# Side-chain substitutions in a nanobody against arsenate reductase

The nanobody in this study covered a largely helical surface of arsenate reductase from a Porticoccaceae bacterium. Leucine, isoleucine and tyrosine side chains lay there among polar and charged residues. All structures and binding outcomes described here were computed predictions, not measurements.

Target sequence: MDYIYGIKTCDKVKKAVSWLQNNGVEYQYVDLRSKTFDNSKVDDWLRQVGSEQLLNKKSRTWRNLDESITSNIQDSHILSLLVEYPTLIKRPILESSDKLIIDFDEEKYLTFYTKKR

Starting nanobody: QVQLVESGGGLVQAGGTLKLSCAASGSTSSIFVMAWYRQAPGKQRELVASIFSDGYTFYADSVKGRFTISKDNAENTLYLRMNSLKPEDTAVYYCKAITMEGDDSDPYWGQGTQVTVSS

Predicted complex (target, then binder):
Amino acid sequence: MDYIYGIKTCDKVKKAVSWLQNNGVEYQYVDLRSKTFDNSKVDDWLRQVGSEQLLNKKSRTWRNLDESITSNIQDSHILSLLVEYPTLIKRPILESSDKLIIDFDEEKYLTFYTKKR
Amino acid sequence: QVQLVESGGGLVQAGGTLKLSCAASGSTSSIFVMAWYRQAPGKQRELVASIFSDGYTFYADSVKGRFTISKDNAENTLYLRMNSLKPEDTAVYYCKAITMEGDDSDPYWGQGTQVTVSS
Repeated sequence: MDYIYGIKTCDKVKKAVSWLQNNGVEYQYVDLRSKTFDNSKVDDWLRQVGSEQLLNKKSRTWRNLDESITSNIQDSHILSLLVEYPTLIKRPILESSDKLIIDFDEEKYLTFYTKKR
Repeated sequence: QVQLVESGGGLVQAGGTLKLSCAASGSTSSIFVMAWYRQAPGKQRELVASIFSDGYTFYADSVKGRFTISKDNAENTLYLRMNSLKPEDTAVYYCKAITMEGDDSDPYWGQGTQVTVSS
């Protein structure tokens, strides 16, 4: 069972879901703002890929922060921010077994599922 | 919409203490971070200290150990306690708030309060 995490109004999340459907991939959608979302996943992702890959630095929220804050912020506080404010998480996140793909890229998805088979 | 009003500035001798206040009003429940900035004549505005909604604080190196940022959530008031003031701390001090509601985020600034440290 593969999982795709995101926020349902996000265009890239919609494109990723459409790609999975069109390619016959069995998946479950998980909304990052859902009360049933297991926030320990964010800690796992942060440890696996690091804050550089996980933070949505193009968000208005991140751009509003002073560079002296963002360049000196500790990983433990980044985790707290991502849990409290899921829109700071890059999306979609595709999770298959122990593998993660951050952001939607059609070529990355194709390559991944070609190798998986 | 958030409005910010600073107070507590003034003239103080080197080594002295001041406490700045910033009263926030309006849609204060959406405030994600509050901060103090300062701008000395001829210099760029610089971050002094910040406090996030979860209580995490950050201080510029130039003020660590001398300044303390705090927030009274019941009063929606941000504070900056400034100890061991130096002439180099002379500046207009500004309060800033950043809101977050879903994907929306906006900065809001106060009008500033003058701090003057005499030798």

Residues are numbered sequentially along each chain, not by an antibody convention. In the starting model, nanobody Phe32 and Phe52, in the loops CDR1 and CDR2, both rested against target Leu65 and Leu81. CDR3 ran past target Arg60, Thr61 and Asn64 and reached Thr87 and Arg91, while the framework covered target Asp66, Ser68, Ile69 and Asn72. Each candidate was built from, and compared with, the best design so far, called the template.

Candidate 1. When D54N was applied, predicted binding stayed about the same. In CDR2, Asp54 had formed hydrogen bonds to target His77 and Ser80 while lying near the negative charge of Glu84. Asparagine kept only the bond to Ser80, and nanobody Phe52 lost its contact with target His77. Relief of charge repulsion may have offset these losses. The starting design remained the template.

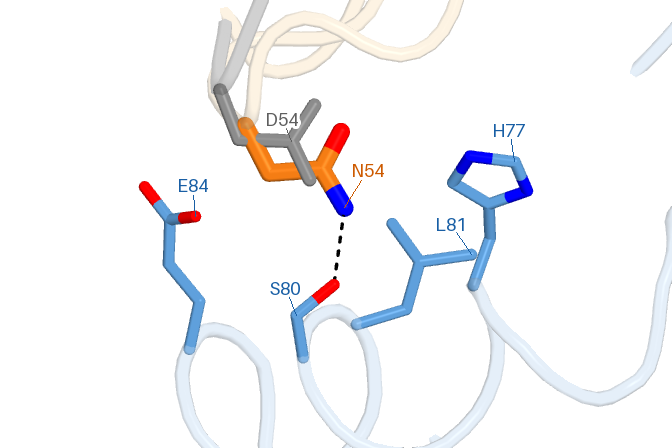
D54N beside target His77, Ser80, Leu81 and Glu84, with the old side chain in gray, the new one in orange and target residues in blue. Each close-up shows one of several predicted models, with close polar atoms joined by dashes; some don't hold up in repeat predictions, and the text doesn't count them.

Candidate 2. By the model's reckoning, the F52S variant was a far weaker binder than the template. The ring of Phe52 had lain against target Leu65, Ile69, His77 and Leu81, and with serine in its place the nanobody could not be positioned reliably. A small polar side chain probably could not cover this mostly hydrophobic patch. Phenylalanine was retained.

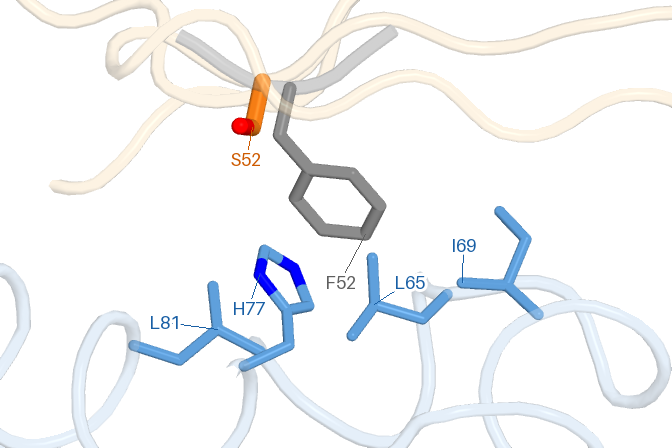
F52S with target Leu65, Ile69, His77 and Leu81.

Candidate 3. The F58N mutant was predicted to be affinity-neutral. Framework Phe58 had packed against target Ser68, Ile69 and Asn72, which asparagine only grazed. Neighboring contacts shifted: nanobody Val33 met target Leu65 as Phe52 left it, and nanobody Ser50 met target Ile69. The ring at position 58 thus seemed dispensable, perhaps because its neighbors compensated. The substitution was not kept.

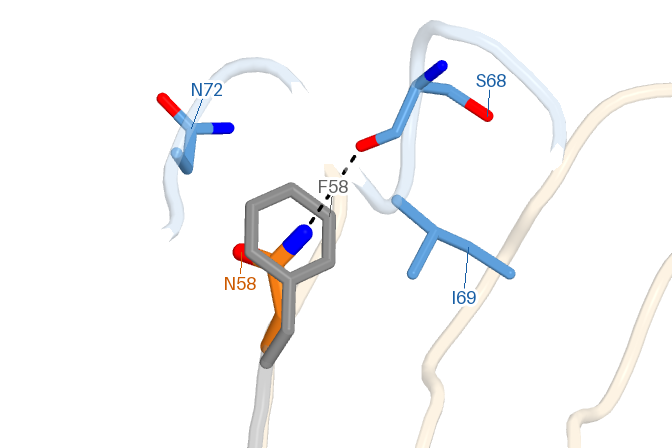
F58N with target Ser68, Ile69 and Asn72.

Candidate 4. With P107V in place, modeled binding strengthened. Proline and valine at this CDR3 position both packed against target Asn64, and the backbone of nanobody Ser105 lost a hydrogen bond to that residue, so the contacts did not explain the gain. Removing proline's backbone constraint may have let the loop settle more favorably. This candidate became the template.

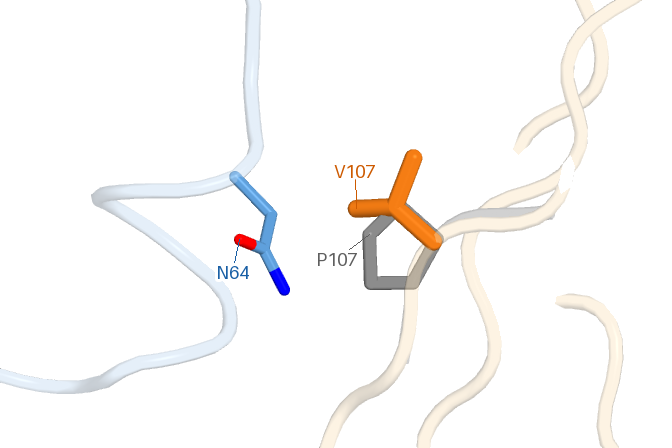
P107V beside target Asn64.

Candidate 5. The model judged S53A+K96F+I98S a much weaker binder than the template. In CDR2, alanine gave up the hydrogen bond from Ser53 to target Tyr85. In CDR3, phenylalanine could not replace the bond from Lys96 to the backbone of target Asn64, and serine scarcely reached target Asn64 and Leu65, where Ile98 had packed. Each substitution removed an interaction, so the loss could not be assigned to any one. None was carried forward.

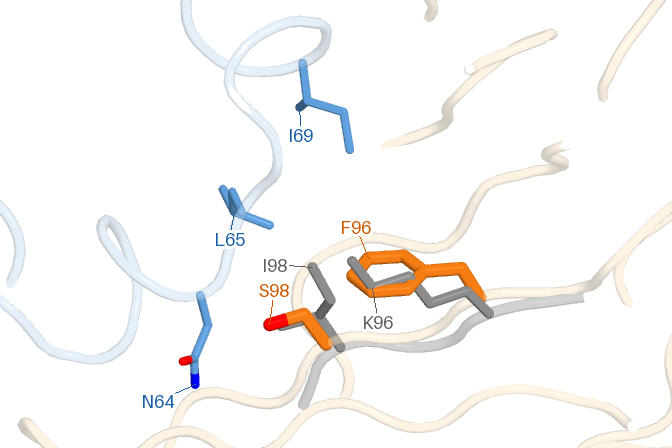
I98S and K96F with target Asn64, Leu65 and Ile69.

Candidate 6. The prediction classed F52Y+F58Y+D106E as strongly affinity-reducing. In the template, both phenylalanines had packed around target Ile69, while Asp106 in CDR3 had only brushed target Asn64. The variant gave no dependable binding geometry, so its contacts could not be read. A hydroxyl at position 52 might have been costly to bury among nonpolar side chains, but that change was not isolated. The template stood.

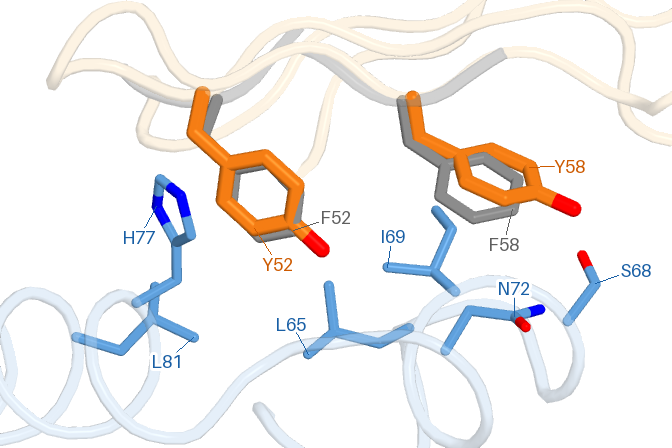
F52Y and F58Y with target Leu65, Ser68, Ile69, Asn72, His77 and Leu81.

Candidate 7. When V33L+D54N+Y56G was introduced, predicted binding improved. In CDR1, Val33 had hardly reached target Leu65, whereas the longer leucine packed against both Leu65 and Ile69. In CDR2, Asn54 gave up the hydrogen bonds to target His77 and Ser80, and Gly56 lacked the ring that had rested on His77. Nanobody Phe32, Ser50 and Phe52 gained contacts with target Leu88, Ile69 and Ile73, respectively, although nanobody Lys96 lost its bond to the target backbone. Fuller hydrophobic packing plausibly outweighed the lost interactions, but no single substitution could be credited. All three entered the template.

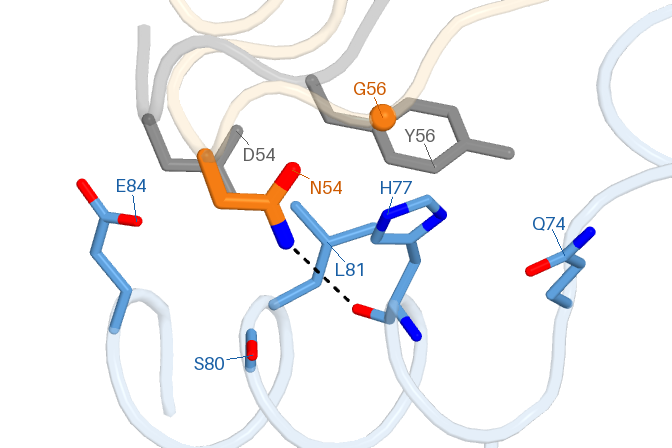
D54N and Y56G with target Gln74, His77, Ser80, Leu81 and Glu84.

Candidate 8. As modeled, the F52R+F58N+V107F variant bound far more weakly than the template. Phe52 had been resting on target Leu65, Ile69, Ile73 and Leu81, Phe58 on target Ser68, Ile69 and Asn72, and Val107 on target Asn64. No trustworthy placement emerged for the variant, and it was discarded. Because F58N alone had been tolerated in an earlier template, the likelier causes were a charge in the hydrophobic patch, a bulky ring at position 107, or both.

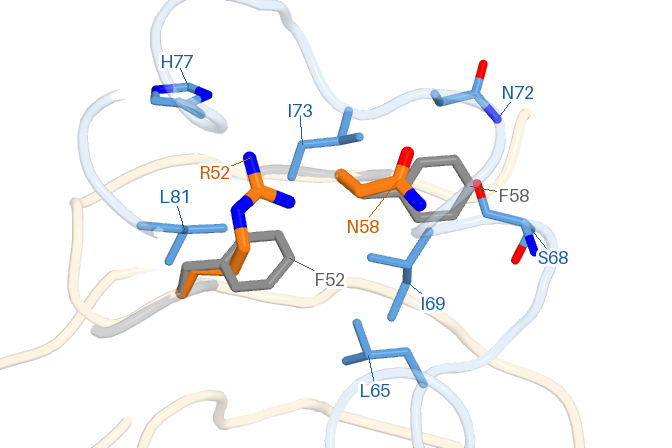
F52R and F58N, laid onto the earlier design's pose, with target Leu65, Ser68, Ile69, Asn72, Ile73, His77 and Leu81.

Candidate 9. The computed classification of G102D was affinity-neutral. Aspartate preserved the hydrogen bond from this part of the CDR3 backbone to target Thr87 and added a salt bridge to target Arg33. Ion pairs often yield little because both charges must shed water, which may have been the case here. Glycine stayed in the template.

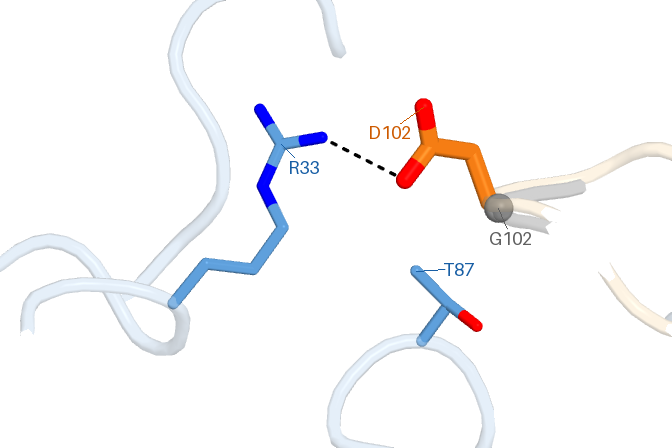
G102D with target Arg33 and Thr87.

Candidate 10. When D104N was applied, expected binding was essentially unchanged. Both aspartate and asparagine made only glancing contact with target Thr61. This CDR3 side chain apparently contributed too little for its charge to matter, and the substitution was not adopted.

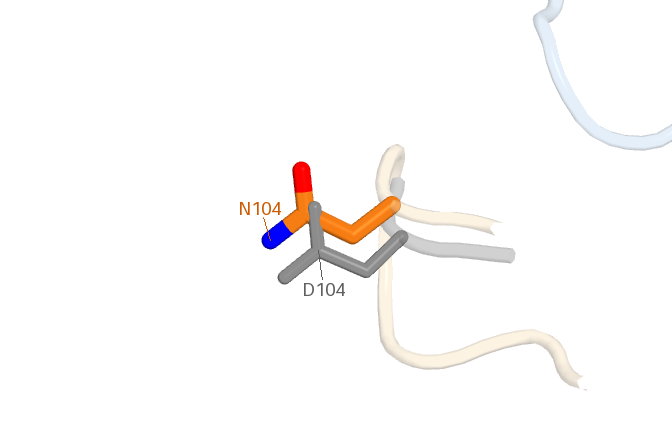
D104N, with no target residue near enough to be drawn.

Candidate 11. By the model's estimate, M100Q made a weaker binder than the template. Met100 in CDR3 had packed against target Thr61, Tyr85, Thr87 and Leu88. Glutamine still lay against Thr61 and Tyr85 and formed hydrogen bonds to Thr61 and Thr87, but it no longer packed against Leu88. Nanobody Ser53 also gained a bond to target Glu84. The added hydrogen bonds seemingly did not repay the loss of nonpolar contact, and methionine was retained.

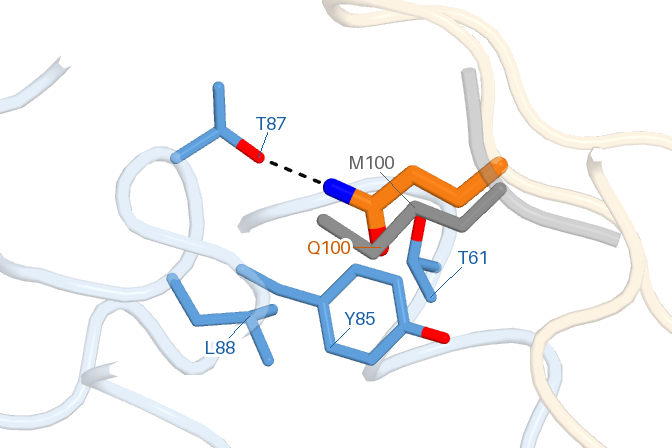
M100Q with target Thr61, Tyr85, Thr87 and Leu88.

Candidate 12. The F52M mutant was predicted to be affinity-reducing. Methionine maintained contact with target Ile73 and Leu81 but not with Leu65 or Ile69, and nanobody Phe58 also lost its packing against Ile69. The penalty was milder than serine's had been, suggesting that hydrophobicity met part of the requirement and the breadth of the ring supplied the rest. The template kept Phe52.

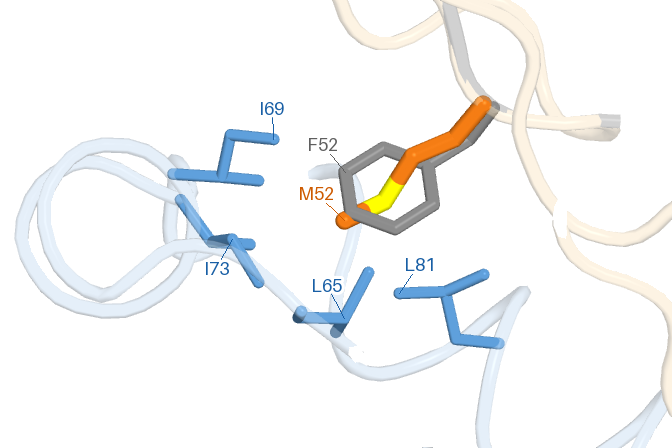
F52M with target Leu65, Ile69, Ile73 and Leu81.

Candidate 13. With G56D+S105E+V107T in place, modeled binding weakened sharply. Asp56 packed against target His77, which glycine had hardly approached. In CDR3, Glu105 exchanged serine's hydrogen bond to target Asn64 for a salt bridge to Arg60 and hydrogen bonds to Thr61, while Thr107 largely lost valine's contact with Asn64. Elsewhere, nanobody Leu33 and Ser50 came away from target Ile69, and nanobody Ile98 from target Leu65. The polar gains may have come at the expense of hydrophobic packing, though the responsible substitution could not be identified. All three were dropped.

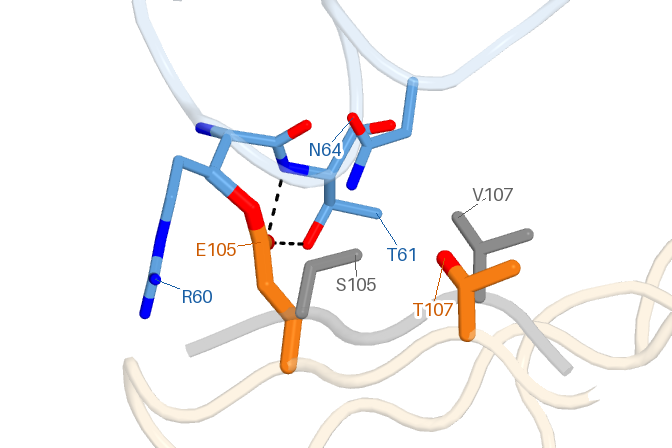
S105E and V107T with target Arg60, Thr61 and Asn64.

Candidate 14. The model rated the G102T variant a far weaker binder than the template. The backbone hydrogen bond to target Thr87 survived, and new polar contacts appeared, including a salt bridge from nanobody Asp104 to target Arg60. However, nanobody Leu33, Met100 and Ser105 lost packing against target Ile69, Thr87 and Arg60, respectively. Since aspartate had been tolerated here, the mere presence of a side chain was an unlikely cause. Threonine branches next to the backbone and may have distorted the loop. Glycine was again retained.

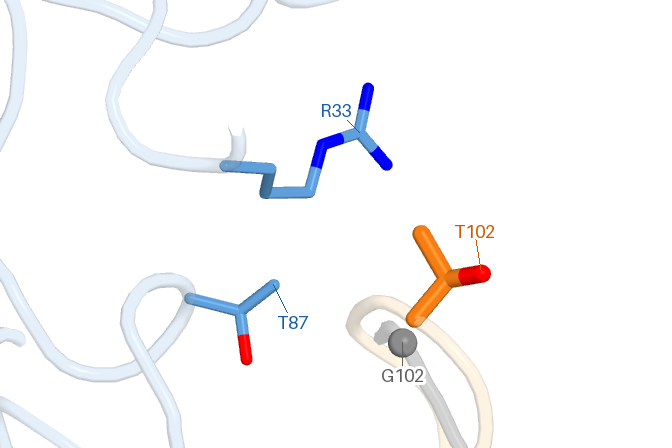
G102T with target Arg33 and Thr87.

Candidate 15. The I31V+I98R+G102Q mutant was computed to be strongly affinity-reducing. Ile31 in CDR1 had only skirted target Tyr85, Ile98 had packed against target Asn64 and Leu65, and Gly102 had bonded to target Thr87. The variant's position on the target was too uncertain for new contacts to be assigned. Arginine beside target Leu65 was a plausible liability, but position 102 had also proved sensitive. The template was unchanged.

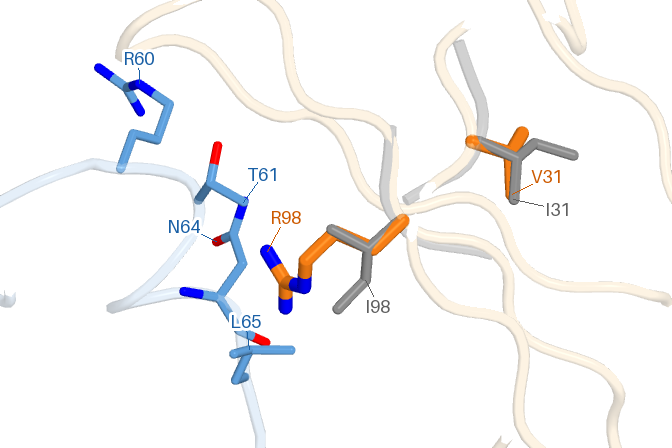
I98R and I31V with target Arg60, Thr61, Asn64 and Leu65.

Candidate 16. When N54H was applied, predicted binding weakened. Asn54 had made only marginal contact with target His77, Ser80, Leu81 and Glu84, whereas histidine packed against the first three. Nanobody Met100 meanwhile lost its contact with target Thr87. The local contacts did not account for the decline, although the larger ring may have shifted the seating of the nanobody. Asparagine was kept.

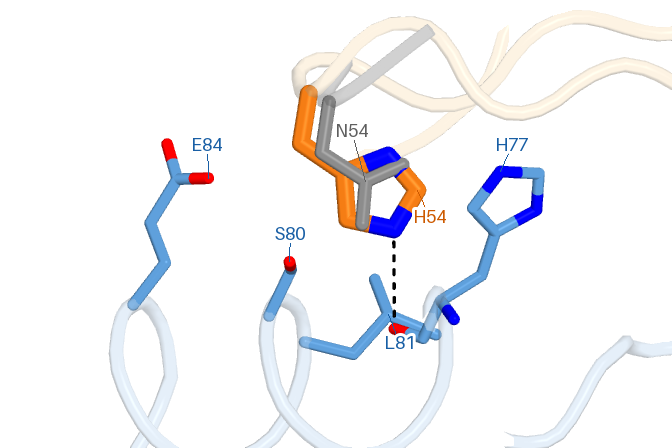
N54H with target His77, Ser80, Leu81 and Glu84.

The best design overall was candidate 7, which carried V33L+D54N+Y56G+P107V relative to the start. It was predicted to bind far better than the starting nanobody, and its interface was modeled with moderate confidence.

Final nanobody: QVQLVESGGGLVQAGGTLKLSCAASGSTSSIFLMAWYRQAPGKQRELVASIFSNGGTFYADSVKGRFTISKDNAENTLYLRMNSLKPEDTAVYYCKAITMEGDDSDVYWGQGTQVTVSS

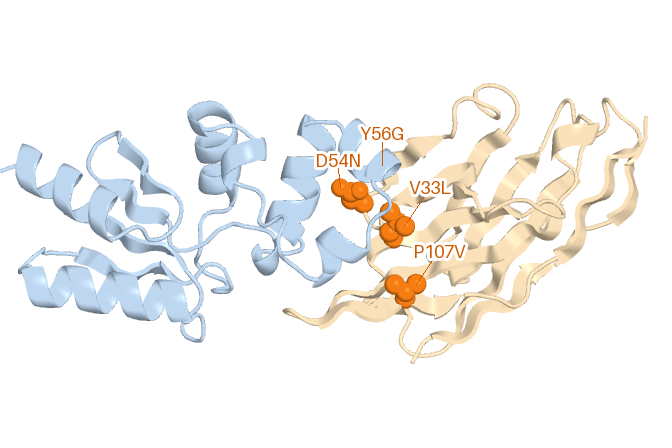
The final complex, with the target in pale blue, the nanobody in pale orange and the side chains that differ from the start as orange spheres.

Against this target, the predictions favored broad nonpolar coverage of its Leu65, Ile69, Ile73, Leu81, Tyr85 and Leu88. On the nanobody, phenylalanine was the best residue tried at position 52, and methionine surpassed glutamine at position 100. Phe32, Leu33 and Ile98 completed this packing, although their separate contributions were not tested. Valine was preferred to proline at position 107, beside target Asn64. Around the hydrophobic center, the favored design kept polar links from Ser53 to target Tyr85, the Gly102 backbone to target Thr87, Asp103 to target Arg91 and Ser105 to target Asn64. Nanobody positions 54, 58 and 104 each tolerated asparagine.

The predictions disfavored a small polar or flexible replacement for Phe52, threonine at position 102 and histidine at position 54. Combinations that placed tyrosine or arginine at position 52, or serine or arginine at position 98, also fared poorly. Added hydrogen bonds and salt bridges did not improve predicted affinity, and where they came with a loss of hydrophobic packing, it fell.